# A nanobody against the phosphocarrier protein HPr

The target was the phosphocarrier protein HPr from a Deltaproteobacteria bacterium.

Target sequence: MIVEETFEIVNEKGMHARAAGKVVALAKQFESEIYLIKDGNAVDAKSILEMMTLAAAKGSKVTVRAEGRDAQTAVAAIGAVIEDKFGEEA

Starting nanobody: QVQLVETGGGLVQAGGSLRLSCAASGSIFSIIVVGWFRQAPGKEREFVATIFVDLGVAYYADSVKGRFTISRDNGKNMVYLQMHSLKPEDTAIYYCAAARSPQFLTEEDYDYWGQGTQVTVSS

Residues are numbered sequentially along each chain, not by an antibody scheme. The nanobody lay across a largely helical face of HPr. From CDR2, Phe52, Leu55, Val57 and Tyr59 covered the target's Ala25, Leu26, Phe30, Ala76, Ala77 and Val81. From CDR3, Pro102, Gln103, Phe104 and Leu105 met the target's Gln29, Phe30, Asp70, Gln72, Thr73 and Ala77.

All structures and binding effects described here were computed, and none has been tested by experiment. Each variant was compared with the working design, the best one up to that point.

## Leucine in place of Pro102

The binder's Pro102, in CDR3, rested against the target's Gln29 and Phe30. With leucine there, predicted affinity was much lower. No reliable binding pose emerged, possibly because the branched side chain needed more room than the site offered.

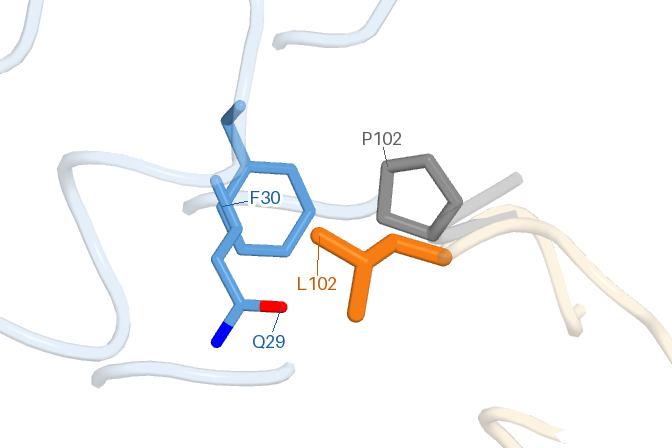
Leucine in place of Pro102 near the target's Gln29 and Phe30, with the old side chain gray, the new one orange and target residues blue. The close-ups each come from a single predicted structure, whose polar contacts are dashed; some don't hold up in repeat predictions, and the text doesn't count them.

## Phenylalanine in place of Val57

Val57, in CDR2, touched only the target's Val81. Phenylalanine was expected to enhance affinity, and this variant became the working design. The ring kept Val81 and reached the target's Lys22 and Leu26, probably covering nonpolar surface beyond valine's reach. The binder's Phe52 also traded Ala77 for Gln29, and its Leu105 gained Thr73.

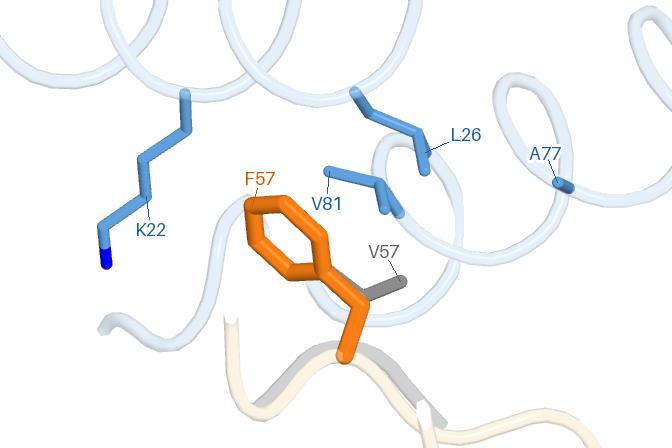
Phenylalanine in place of Val57, with the target's Lys22, Leu26, Ala77 and Val81.

## Leucine in place of Phe104

Phe104, in CDR3, lay on the target's Thr73 and Ala77. Leucine was predicted to be severely damaging. The complex could not be modeled with confidence, but a broad ring may cover these small helix residues in a way leucine cannot.

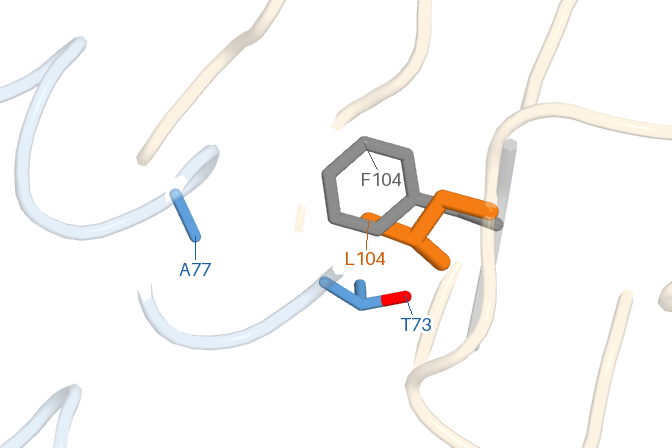
Leucine in place of Phe104, laid onto the earlier design's pose, with the target's Thr73 and Ala77.

## Methionine in place of Pro102

Methionine replaced the proline that met the target's Gln29 and Phe30. This variant was expected to be a far weaker binder. As with leucine, its placement was uncertain, suggesting that even a flexible side chain was too large here.

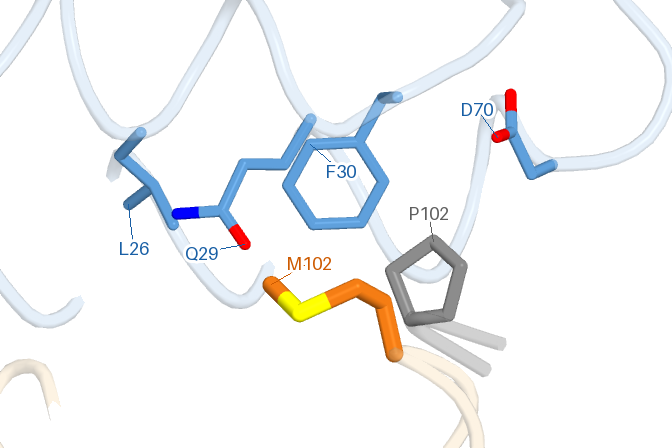
Methionine in place of Pro102, with the target's Leu26, Gln29, Phe30 and Asp70.

## Alanine in place of Pro102

The same proline, beside the target's Gln29 and Phe30, was changed to alanine. Predicted affinity was higher, and the edit was carried forward. Alanine touched the same residues, so the contacts alone did not explain the gain. A methyl group may have suited the limited space, or the loop may have settled better without proline's backbone constraint.

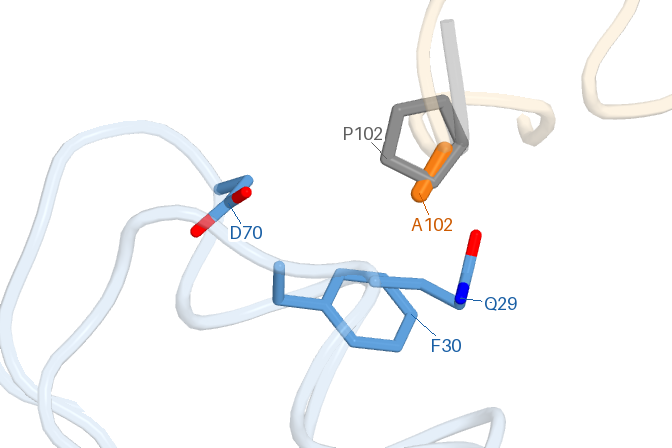
Alanine in place of Pro102, with the target's Gln29, Phe30 and Asp70.

## Phenylalanine in place of Leu55

In the working design, Leu55 of CDR2 contacted the target's Ala25, Leu26 and Gln29. Phenylalanine was expected to reduce affinity sharply. It lost Leu26, while the binder's Phe52 lost Phe30 and its Phe57 shifted from Lys22 toward Ala77 and Ala80. The added ring probably crowded its aromatic neighbors.

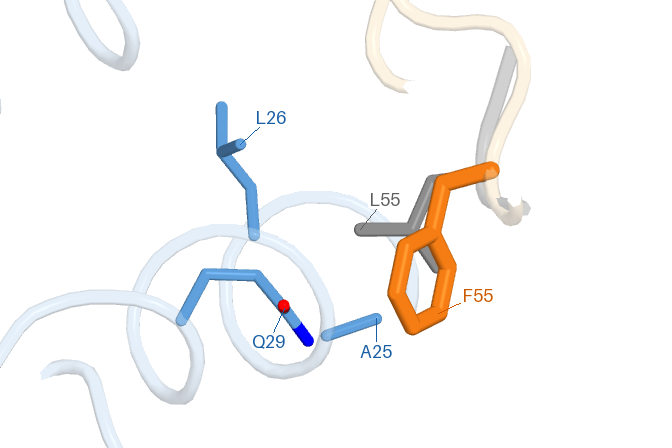
Phenylalanine in place of Leu55, with the target's Ala25, Leu26 and Gln29.

## Phenylalanine in place of Tyr59

Tyr59, in CDR2, sat over the target's Ala76 and Ala80. Phenylalanine was predicted to be tolerated, without clear benefit, so tyrosine stayed. The new ring touched Leu26, Ala77, Ala80 and Val81, but left Ala76, and the binder's Phe52 lost Phe30. These changes may have balanced out, and the hydroxyl appeared dispensable.

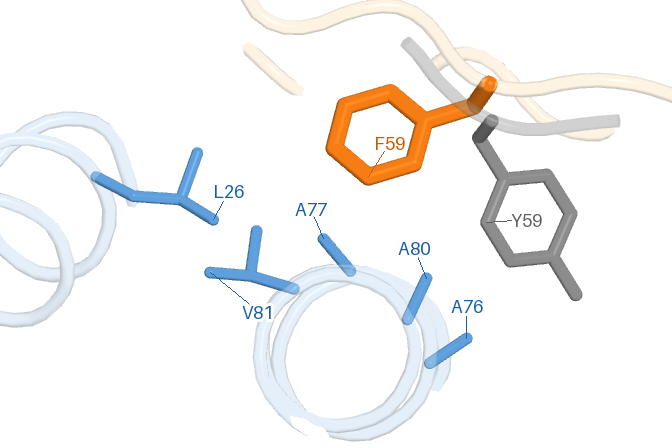
Phenylalanine in place of Tyr59, with the target's Leu26, Ala76, Ala77, Ala80 and Val81.

## Valine in place of Phe57

Phe57 spanned the target's Lys22, Leu26 and Val81, and this edit restored the original valine, now alongside Ala102. Predicted affinity was much lower. Valine kept Leu26 and Val81 but missed Lys22. The binder's Phe52 moved from Gln29 to Ala77, Leu55 lost Gln29, and Tyr59 lost Ala80. The ring thus seemed to help position the whole loop.

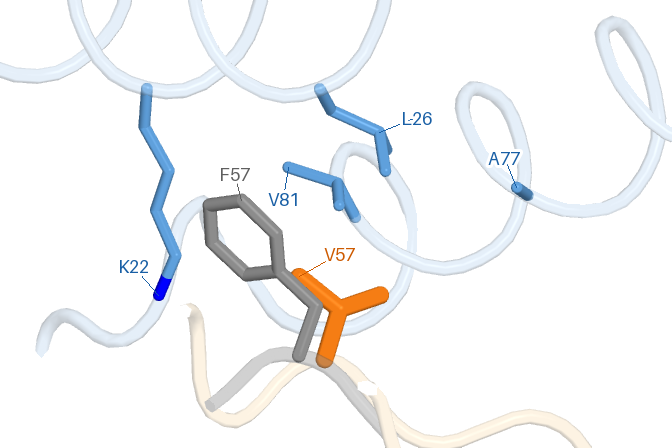
Valine in place of Phe57, with the target's Lys22, Leu26, Ala77 and Val81.

## Valine in place of Phe52

Phe52, in CDR2, nestled against the target's Leu26, Gln29 and Phe30. With valine, the nanobody was expected to be a weaker binder. Only the Gln29 contact survived, and the binder's Phe57 exchanged Lys22 for Ala77. Valine was presumably too short to reach the hydrophobic Leu26 and Phe30.

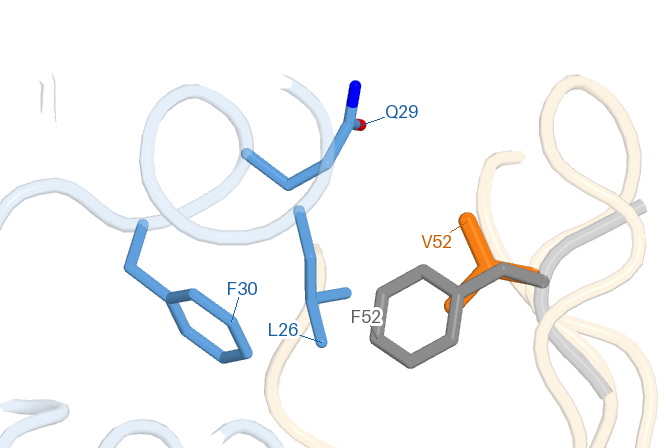
Valine in place of Phe52, with the target's Leu26, Gln29 and Phe30.

## Glutamine in place of Phe57

Glutamine replaced the ring lying across the target's Lys22, Leu26 and Val81. The edit was predicted to be highly damaging. Only Val81 stayed in contact, and a flexible polar amide was probably a poor cover for this mostly nonpolar patch.

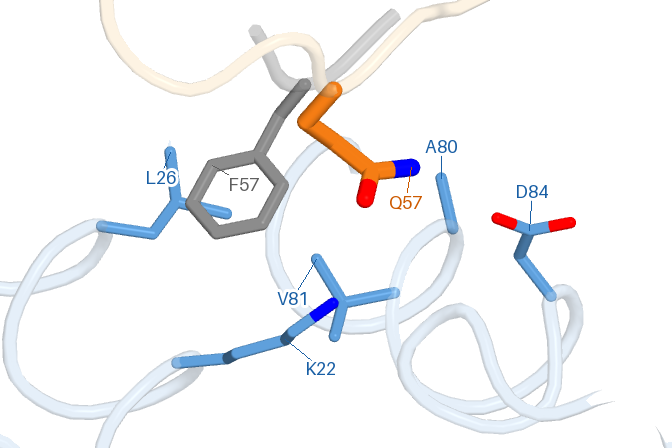
Glutamine in place of Phe57, with the target's Lys22, Leu26, Ala80, Val81 and Asp84.

## Arginine in place of Gln103

Gln103, in CDR3, leaned on the target's Asp70 and hydrogen-bonded to Thr73. Arginine was expected to reduce affinity greatly. It still touched Asp70 but formed no salt bridge, the hydrogen bond disappeared, and the binder's Leu105 lost Thr73. A well-placed amide apparently mattered more than an opposite charge near the aspartate.

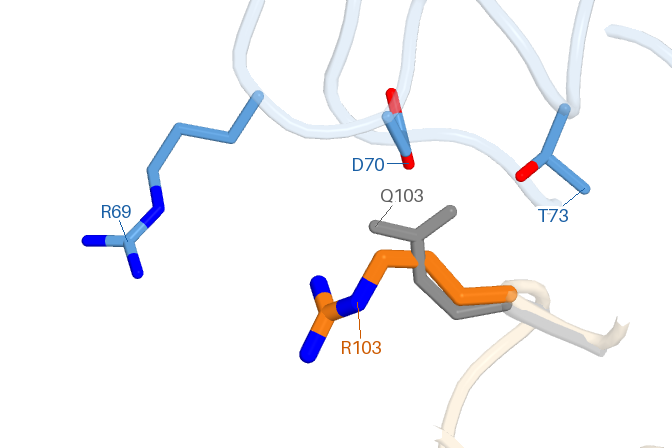
Arginine in place of Gln103, with the target's Arg69, Asp70 and Thr73.

## Alanine in place of Leu105

Leu105, in CDR3, pressed against the target's Thr73. With alanine, predicted affinity was lower. The shortened side chain made no lasting contact with HPr, which suggests that leucine contributed useful packing.

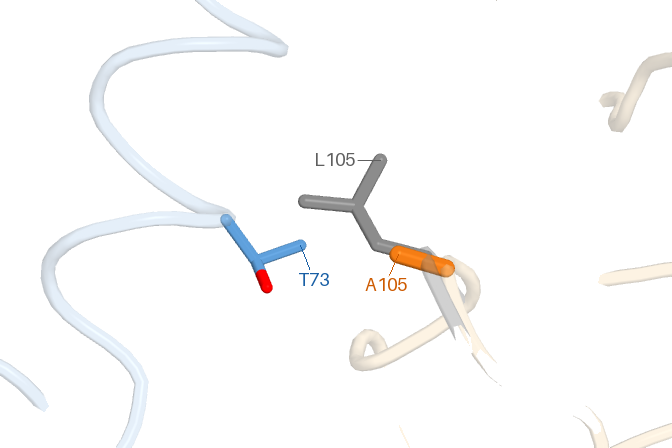
Alanine in place of Leu105, with the target's Thr73.

## Glutamate in place of Asp109

Asp109, in CDR3, had no consistent contact with the target. Glutamate was predicted to be advantageous and joined the working design. It formed a salt bridge with the target's Arg69. Since the charge was unchanged, the extra methylene probably brought the carboxylate within reach.

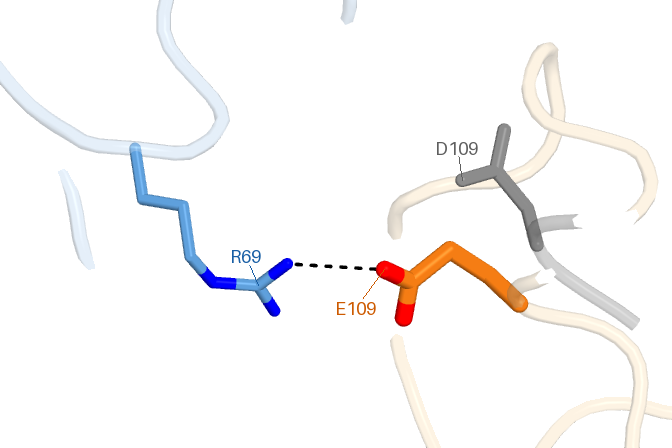
Glutamate in place of Asp109, with the target's Arg69.

## Alanine in place of Tyr59

Alanine replaced the tyrosine covering the target's Ala76 and Ala80. The variant was expected to be a much weaker binder. It had no dependable pose, but given the tolerance of phenylalanine, loss of the ring was the likely cause.

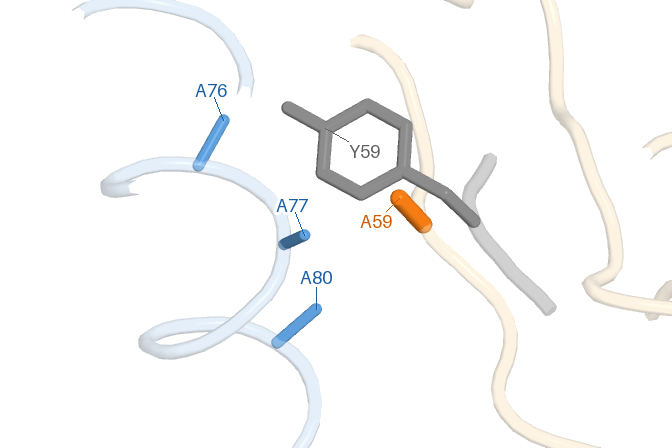
Alanine in place of Tyr59, with the target's Ala76, Ala77 and Ala80.

## Tyrosine in place of Phe52

Tyrosine added a hydroxyl to the ring that met the target's Leu26, Gln29 and Phe30. Predicted affinity was far lower. The ring kept Leu26 but left Gln29 and Phe30 for Ala77. In CDR3, Gln103 lost a hydrogen bond it had by then formed to the target's Arg69 backbone, Phe104 lost Ala77, and Leu105 lost Thr73. The hydroxyl probably fitted poorly here, unsettling both loops.

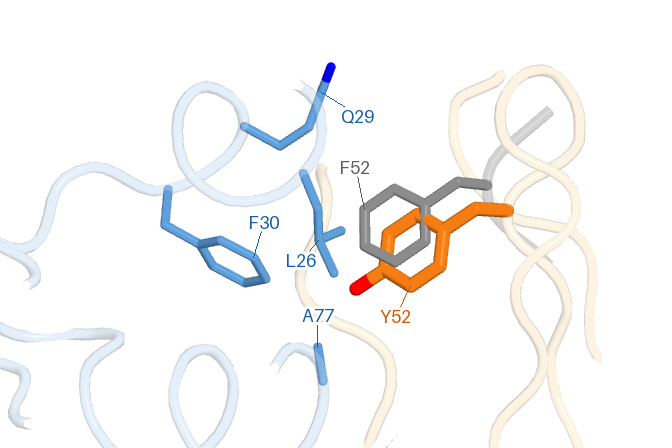
Tyrosine in place of Phe52, with the target's Leu26, Gln29, Phe30 and Ala77.

## Tyrosine in place of Phe57

The same substitution was made at Phe57, which contacted the target's Lys22, Leu26 and Val81. It was expected to leave affinity about unchanged, and phenylalanine was retained. Tyrosine preserved those contacts and added a hydrogen bond to the Lys22 backbone, whose value may have been offset by the cost of stripping water from the partners.

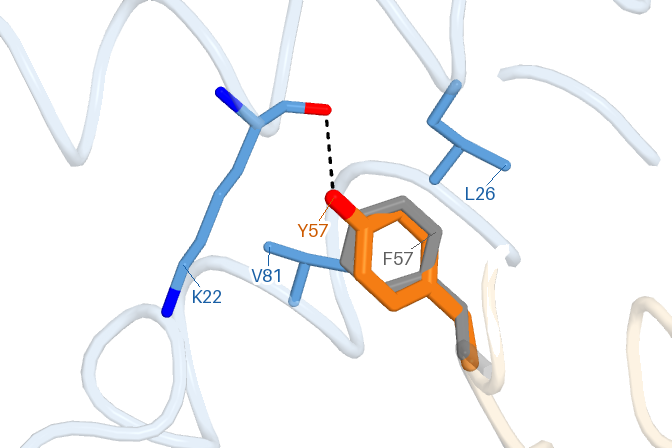
Tyrosine in place of Phe57, with the target's Lys22, Leu26 and Val81.

## The resulting design

The best design carried phenylalanine in place of Val57, alanine in place of Pro102 and glutamate in place of Asp109. Its predicted affinity was much higher than that of the starting nanobody, and its interface was modeled with confidence.

Final nanobody: QVQLVETGGGLVQAGGSLRLSCAASGSIFSIIVVGWFRQAPGKEREFVATIFVDLGFAYYADSVKGRFTISRDNGKNMVYLQMHSLKPEDTAIYYCAAARSAQFLTEEEYDYWGQGTQVTVSS

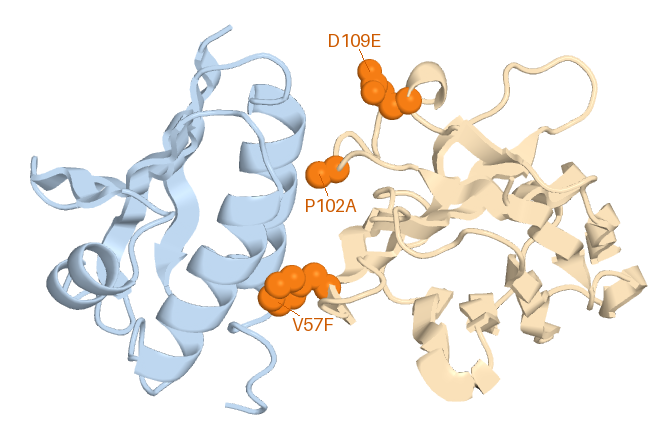
The whole final complex, with the target pale blue, the binder pale orange and side chains that differ from the start as orange spheres.

## What HPr wants from a binder

In CDR2, the predictions favor aromatic cover of the nonpolar helical surface. Phenylalanine or tyrosine suits binder position 57, over the target's Lys22, Leu26 and Val81, and position 59, near Ala80. Position 52, against Leu26, Gln29 and Phe30, favors phenylalanine, while neighboring position 55 favors leucine.

In CDR3, they favor a small residue at 102, best alanine, beside the target's Gln29 and Phe30. Glutamine at 103 supplies hydrogen bonds to Thr73 and the Arg69 backbone. Phenylalanine at 104 covers Thr73 and Ala77, leucine at 105 packs beside Thr73, and glutamate at 109 is long enough to pair with Arg69.

The predictions argue against added bulk at 55 or 102, a hydroxyl at 52, arginine at 103, a non-aromatic replacement for the rings at 52, 57, 59 or 104, and shortening Leu105 to alanine.